Designing a minibinder against the Selenomonadaceae control of competence regulator ComK, YlbF/YmcA

Target sequence, possibly one domain of the protein: MNDLSVNEAYQGLIMQRVDVIDRAVMQRDEYLEREKALSELEIICQEAGKADFYLNMIDKLQKFEYLMASNCYALGVRDRIQMERMEII

Starting binder: VSEEELEEVFEEFQEELEETMDEIREEAWEELEEEVEEFLKEERKRGDDDDDEVEEFAKRVLKVLKRLLNLIEKIRKAIRLILVATFLEKQ

Folding the sequences together gives this model.
């Protein structure tokens, strides 16, 4: 057993666990409401003839969601390191 | 380490996550408000629509955008653990 194999197994477990959590979250009412709100924004902008503005807003929202996801990852890594230093895990 | 100590550590981590996510949402809201305000100013300069129609459009958009930010944040906060970000960092 080598260190690369152990690290690859660990990363695979993290990704597998994130996928399960994401699927469960995507079944929640909040995800459905997000899809409805996106459709409402599109309709408002299309009715006003402002399709370019809609695309700009979608780009900003995607960047916001990416920023949320990356900070969640960074805090999770820090929390894991902290738990290891506290010898909890 | 007791189960009680572990629960307190996870609650502290959750609180810091929520504070960080609230800060990100507030900053994003300020940026979106600025974008809508700039759009409003440009539409008023064009004069194609009256000022009341342009203002009402901006109010409707901001209401939906604020709802979207809150929903996205709530969805991400429901992830208790780690790391949609690991997936994104792999690009």
């Amino acid at each position: 057993m080598n260190d690369l194999s152990v690290n690859e197994a660990y990363q695979g477990l993290i990704m597998q666990r994130v996928d399960v959590i994401d699927r469960a979250v995507m079944q929640r009412d909040e995800y459905l409401e997000r899809e409805k709100a996106l459709s409402e924004l599109e309709i408002i902008c299309q009715e006003a003839g402002k399709a370019d503005f809609y695309l700009n807003m979608i780009d900003k929202l995607q960047k916001f969601e990416y920023l949320m996801a990356s900070n969640c990852y960074a805090l999770g890594v820090r929390d894991r390191i902290q738990m290891e230093r506290m010898e909890i895990i | 380490v007791s189960e009680e100590e572990l629960e307190e550590v996870f609650e502290e981590f959750q609180e810091e996550l929520e504070e960080t996510m609230d800060e990100i949402r507030e900053e994003a809201w300020e940026e979106l408000e600025e974008e809508v305000e700039e759009f409003l100013k440009e539409e008023r300069k064009r004069g194609d629509d009256d000022d009341d129609e342009v203002e009402e459009f901006a109010k409707r958009v901001l209401k939906v955008l604020k709802r979207l930010l809150n929903l996205i944040e709530k969805i991400r906060k429901a992830i208790r653990l780690i790391l949609v970000a690991t997936f994104l960092e792999k690009q």

All structures and binding effects described here come from computational prediction, and none from measurement at the bench.

1. The binder swaps Leu17→Trp, Glu43→Leu and Phe87→Arg leave predicted affinity about level with the starting design, which remains the running best. Trp17 keeps leucine's contacts with target Cys72 and Leu75, reaches Gly76 and hydrogen-bonds to Asp79. Leu43 still touches target Lys50 but has no charge for a salt bridge, and position 87 stays off the target. Gains and losses may cancel.

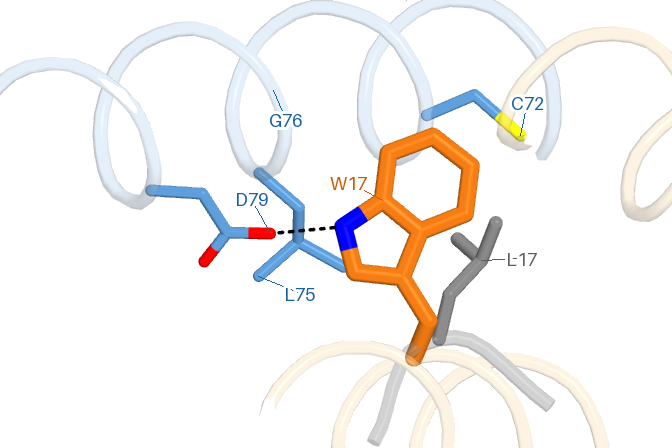
Binder Leu17→Trp beside target Cys72, Leu75, Gly76 and Asp79, with the old side chain gray, the new one orange and target residues blue. Throughout, dashed lines are the polar contacts of just the one model drawn; some don't hold up in repeat predictions, and the text doesn't count them.

2. Val36→Asn, Glu43→Gln and Leu71→Ala together are expected to reduce affinity. The short Ala71 retains target Glu33 and Arg34 but loses Glu30. Gln43 exchanges the salt bridge to target Lys50 for a hydrogen bond, while position 36 remains peripheral. Binder Ile24, Arg25 and Leu69 also lose target Phe64, which binder Glu27 and Glu31 touch instead, so the cost may lie partly in this rearrangement.

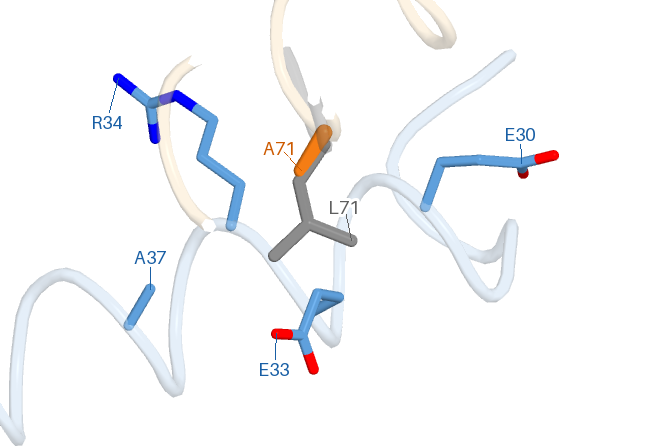
Binder Leu71→Ala with target Glu30, Glu33, Arg34 and Ala37.

3. With Phe10→Leu, Leu65→Phe and Ile82→Phe, the variant comes out behind in the prediction. Leu10 loses phenylalanine's contact with target Met83. Phe65 meets the same target residues as leucine, Met57 and Leu61, so its bulk finds no new partner, and position 82 stays unengaged. Binder Arg67 also loses its salt bridge to target Glu33. No single swap can be blamed.

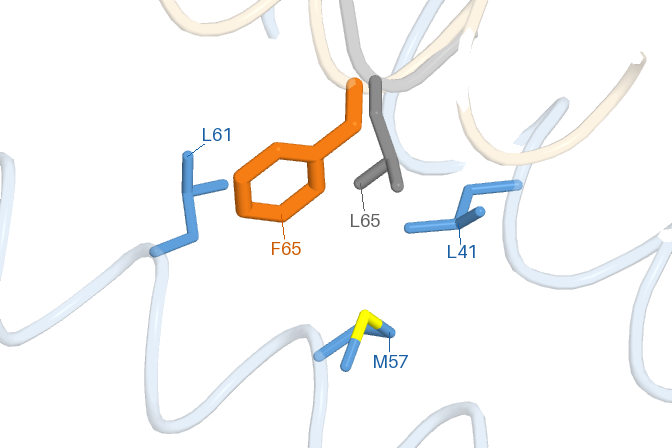
Binder Leu65→Phe with target Leu41, Met57 and Leu61.

4. The variant carrying Phe13→Tyr, Lys74→Ile and Ile75→Arg is inferior by the score. Ile75 lay against target Val25, Glu30, Tyr31 and Arg34, whereas the longer, charged arginine pairs with Asp22. Ile74 only grazes target Glu30. The binder shifts as a whole, and Tyr13 loses the target patch of Asp79, Gln82 and Met83. A new salt bridge apparently cannot offset so much displaced packing.

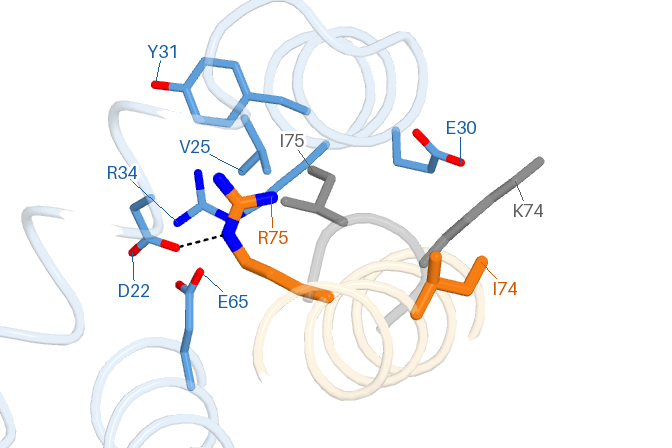
Binder Ile75→Arg and Lys74→Ile with target Asp22, Val25, Glu30, Tyr31, Arg34 and Glu65.

5. Leu69→Ala, Ile72→Val and Glu89→Asp are expected to reduce affinity sharply. Binder Leu69 and Ile72 both rested against target Phe64. Ala69 no longer reaches it, while Val72 keeps it and trades target Glu65 for Met68. Position 89 has no lasting contact in either form. Trimming two hydrophobic side chains around one aromatic ring plausibly loosens the middle of the interface.

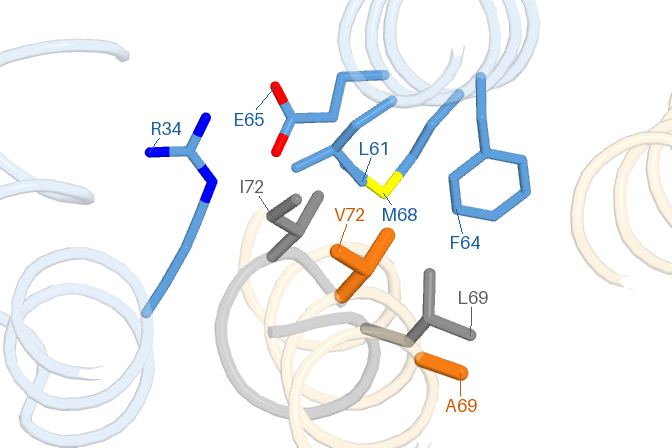
Binder Ile72→Val and Leu69→Ala with target Leu61, Phe64, Glu65 and Met68.

6. Combining Phe10→Leu, Arg60→Leu and Leu69→Gln puts the variant far behind in the prediction. Leu60 preserves the contact with target Ile44, but Leu10 leaves target Met83, and binder Glu16 loses its salt bridge to target Arg78. Polar Gln69, like alanine before it, fails to engage target Phe64. Both large drops so far involve replacing Leu69, which suggests that its hydrophobic contact matters.

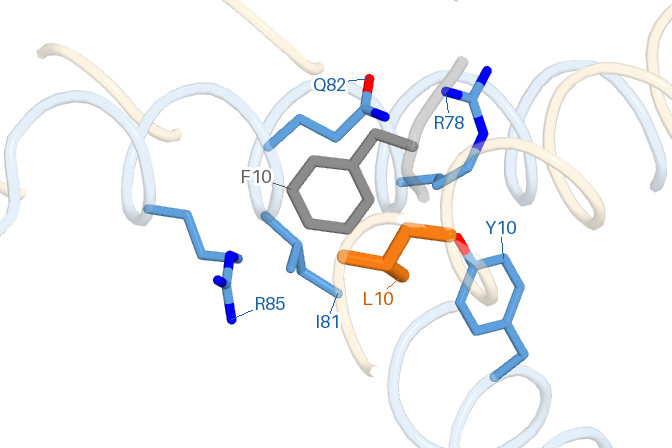
Binder Phe10→Leu with target Tyr10, Arg78, Ile81, Gln82 and Arg85, the old binder overlaid on the new pose.

7. Phe10→Leu, Arg25→Lys and Thr86→Pro make no clear difference to predicted affinity, so the starting design stays. Here Leu10 does hold target Met83, Lys25 touches target Phe64 as arginine did, and position 86 remains marginal. Leucine can therefore serve at position 10, which points toward the accompanying swaps as causes of the setbacks in variants 3 and 6.

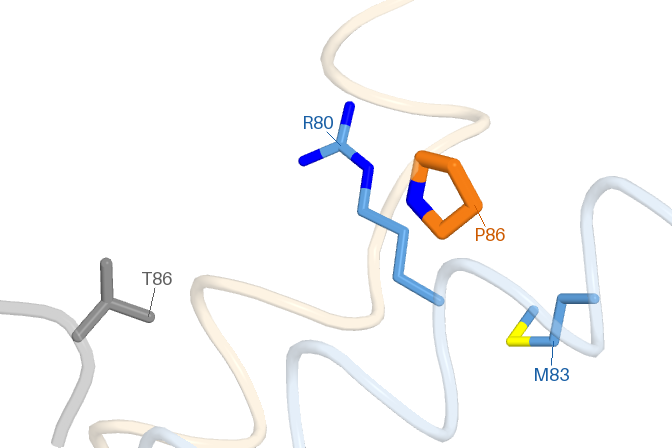
Binder Thr86→Pro with target Arg80 and Met83, the old binder overlaid on the new pose.

8. Met21→Thr, Ile75→Gln and Arg76→Ala are expected to enhance affinity, and all three enter the new running best. Thr21 keeps target Met68 but gives up Asn71 and Cys72. Gln75 replaces isoleucine's packing with a hydrogen bond to target Arg34. Ala76 forfeits the salt bridge to target Glu65, retains Met68 and gains Cys72. Smaller side chains at 21 and 76 may let the helices settle closer, consistent with binder Leu83 now reaching target Gly76, though the swaps' contributions cannot be separated.

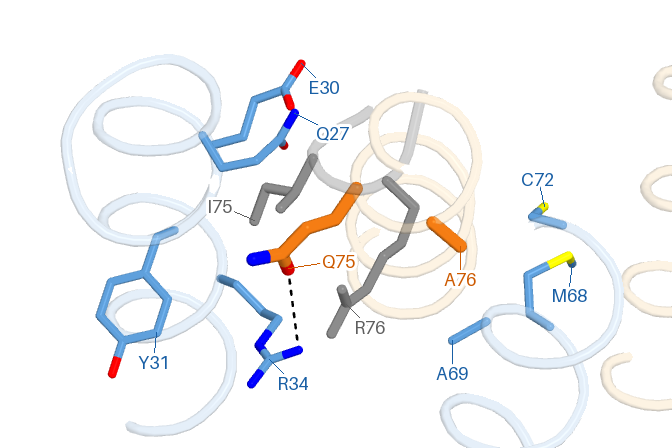
Binder Arg76→Ala and Ile75→Gln with target Glu30, Tyr31, Arg34, Met68, Ala69 and Cys72.

9. Adding Glu35→Thr, Asp49→Glu and Arg80→Tyr gives a variant that is superior by the score and becomes the running best. Arg80 touched target Cys72 and Gly76 and formed a salt bridge with Asp79. Tyr80 lies across target Leu75, Gly76 and Asp79, hydrogen-bonding to the last. A flat ring may suit this stretch because glycine leaves the helix surface open. Thr35 keeps target Met57 and Lys60 but drops a hydrogen bond to Asn56, and Glu49 preserves a salt bridge to target Lys50. The gain belongs to the set.

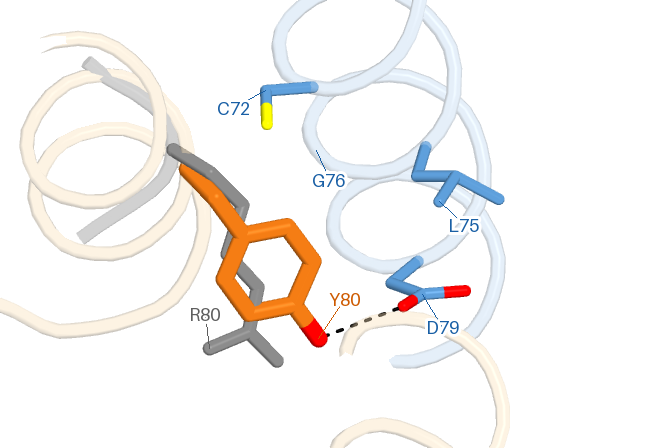
Binder Arg80→Tyr with target Cys72, Leu75, Gly76 and Asp79.

10. Val36→Met, Ala78→Glu and Ile79→Leu score about even with the running best and are not kept. The longer Met36 reaches target Phe53. Glu78 gains a salt bridge to target Arg28 but sits near Glu30, where like charges may repel. Leu79 holds target Ile21 and Ala69 while losing Val18 and Tyr73, so the additions come with possible costs.

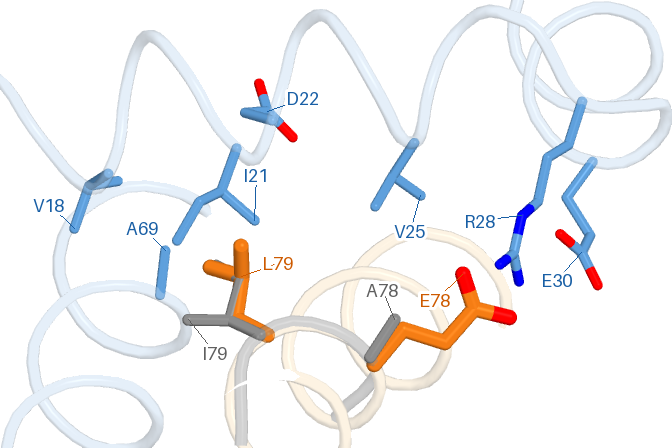
Binder Ile79→Leu and Ala78→Glu with target Val18, Ile21, Val25, Arg28, Glu30 and Ala69.

11. Glu16→Asp, Phe57→Val and Tyr80→Ala are expected to reduce affinity. Each shortens a side chain. Asp16 loses the salt bridge to target Arg78. Phe57 spanned target Ile44, Cys45, Ala48, Lys50 and Phe53, of which valine retains only Ala48. Ala80 touches target Cys72 but gives up tyrosine's surface and its hydrogen bond to Asp79. Any of these losses could contribute.

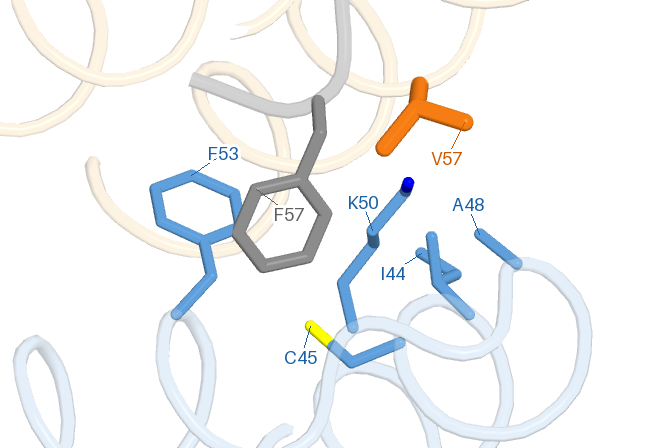
Binder Phe57→Val with target Ile44, Cys45, Ala48, Lys50 and Phe53.

12. With Phe13→Tyr, Glu16→Thr and Phe57→Val, predicted affinity is essentially unchanged, and the running best stands. Tyr13 now keeps target Asp79, Gln82 and Met83 and hydrogen-bonds to Gln82, so tyrosine can fit here. Thr16 lacks the bridge to target Arg78, and Val57 merely brushes target Ile44, though binder Thr35 and Val36 pick up target Phe53. Similar losses accompanied the drop in variant 11, making Tyr80→Ala the likelier cause there, unless Tyr13 compensates here.

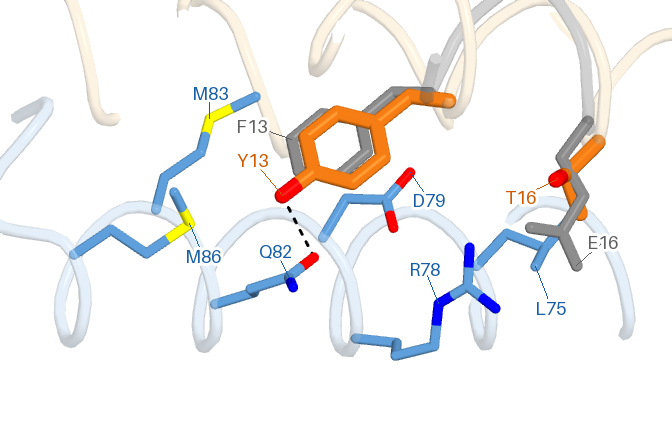
Binder Phe13→Tyr and Glu16→Thr with target Leu75, Arg78, Asp79, Gln82 and Met83.

13. The combination of Leu69→Lys, Ile72→Arg and Tyr80→Ile is greatly inferior by the score. Lys69 and Arg72 both abandon target Phe64, although Arg72 forms a salt bridge with target Glu65. Ile80 makes no lasting contact, losing the hydrogen bond to target Asp79. Charged groups are probably poor substitutes for hydrocarbon around the Phe64 ring, and the change at position 80 may add to the damage.

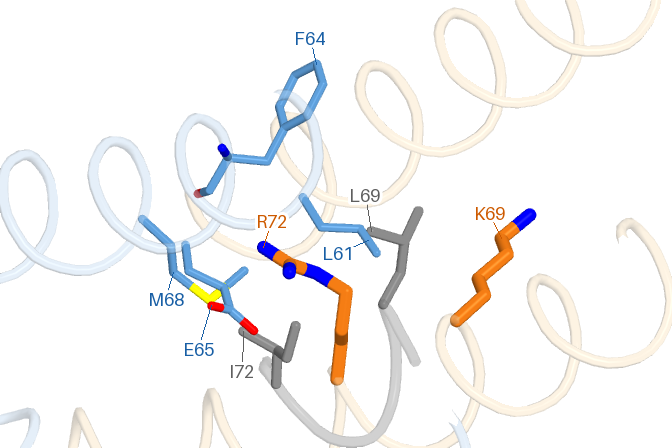
Binder Ile72→Arg and Leu69→Lys with target Leu61, Phe64, Glu65 and Met68, the old binder overlaid on the new pose.

14. Glu31→Met, Ile79→Leu and Tyr80→Gln come out level in the prediction and are set aside. Met31 touches target Lys60 without glutamate's salt bridge, and Leu79 keeps only target Ala69. Gln80 preserves contact with target Leu75 and Gly76 and the hydrogen bond to Asp79. Alanine and isoleucine did neither, suggesting that reach and a neutral hydrogen-bonding tip matter more here than an aromatic ring.

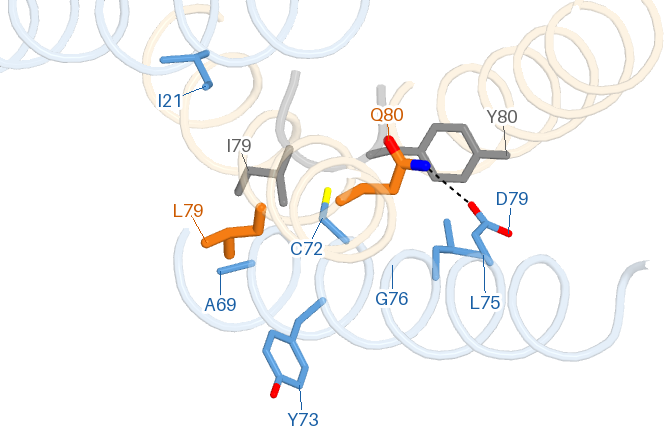
Binder Tyr80→Gln and Ile79→Leu with target Ile21, Ala69, Tyr73, Leu75, Gly76 and Asp79.

15. Glu31→Asp, Leu65→Asp and Leu68→Ile have little effect on expected affinity, leaving the running best in place. Asp31 maintains the salt bridge to target Lys60. Asp65 largely withdraws from target Leu41, Met57 and Leu61, while Ile68 keeps target Ala37, Leu38 and Leu61 and adds Leu41. Neighbors may be covering the gap, but the contacts do not fully explain why a charge is tolerated beside this hydrophobic patch.

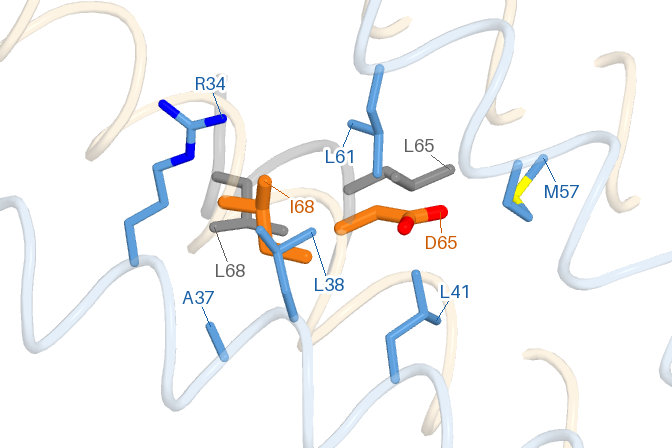
Binder Leu68→Ile and Leu65→Asp with target Ala37, Leu38, Leu41, Met57 and Leu61.

16. Phe13→Leu, Ile79→Glu and Leu83→Val are neither superior nor inferior by the score and are not carried forward. Leu13 retains target Asp79 and Met83 but loses Gln82. Val83 keeps target Tyr73 and Gly76, exchanging Ile21 for Val77. Glu79 gives up all of isoleucine's packing on the target, so position 79 seems less important than its broad contacts imply.

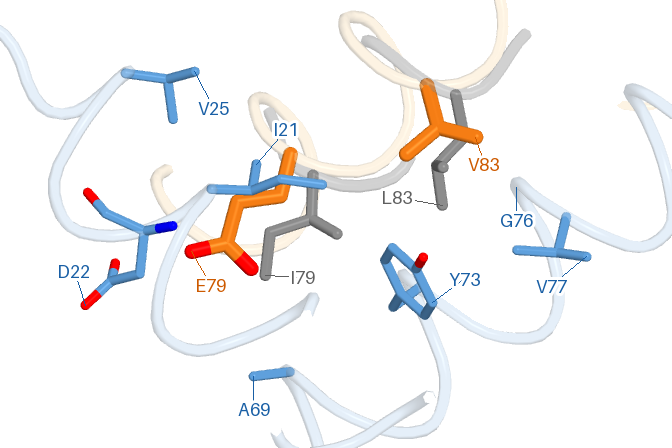
Binder Leu83→Val and Ile79→Glu with target Ile21, Ala69, Tyr73, Gly76 and Val77.

17. Phe57→Leu, Ala78→Leu and Leu83→Ile also tie with the running best in the prediction, and are not adopted. Leu57 keeps only target Ala48, while binder Val36 again picks up target Phe53, perhaps compensating. Leu78 loses alanine's contact with target Val25 despite being larger. Ile83, like valine, sits against target Tyr73, Gly76 and Val77, suggesting that several aliphatic shapes fit there.

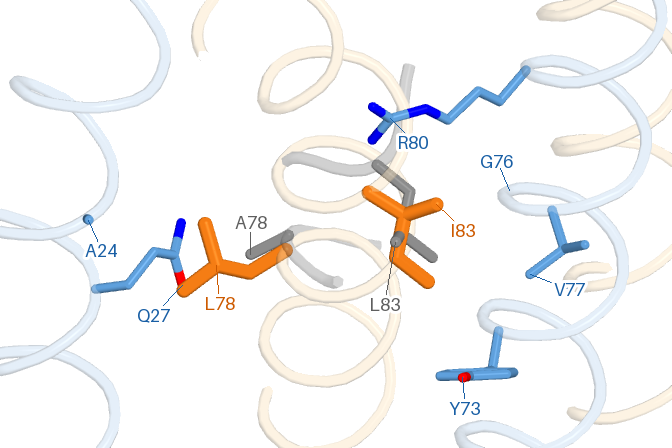
Binder Leu83→Ile and Ala78→Leu with target Ala24, Tyr73, Gly76 and Val77, the old binder overlaid on the new pose.

The best design overall is variant 9, which has a confidently predicted interface and carries Met21→Thr, Glu35→Thr, Asp49→Glu, Ile75→Gln, Arg76→Ala and Arg80→Tyr.

Final binder: VSEEELEEVFEEFQEELEETTDEIREEAWEELEETVEEFLKEERKRGDEDDDEVEEFAKRVLKVLKRLLNLIEKQAKAIYLILVATFLEKQ

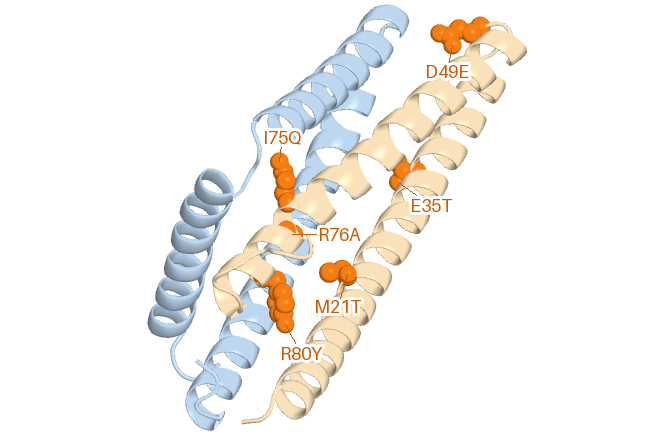
The final complex, with the target pale blue, the binder pale orange and side chains that differ from the start shown as orange spheres.

Against this target, the predictions most clearly favor hydrophobic packing around target Phe64, supplied by binder Leu69 and Ile72 together with Ile24. Every variant replacing Leu69 falls far behind, although none changes it alone. At binder position 80, they favor tyrosine or glutamine, which cover target Leu75 and Gly76 and hydrogen-bond to Asp79. As a group, they also favor small residues at binder positions 21 and 76, facing target Met68, and glutamine at 75, facing target Arg34.

Elsewhere the predictions are more permissive. Binder positions 10 and 13 accept phenylalanine or leucine against target Met83, position 68 takes leucine or isoleucine against target Leu38 and Leu61, and position 83 takes several aliphatic residues. Binder Phe57 and Ile79 make broad contacts yet can be replaced without a clear predicted cost. The changes to avoid are small, polar or charged residues at binder position 69, side chains at 80 that lose target Asp79, and giving up packing for a new salt bridge, as with arginine at binder position 72 or 75.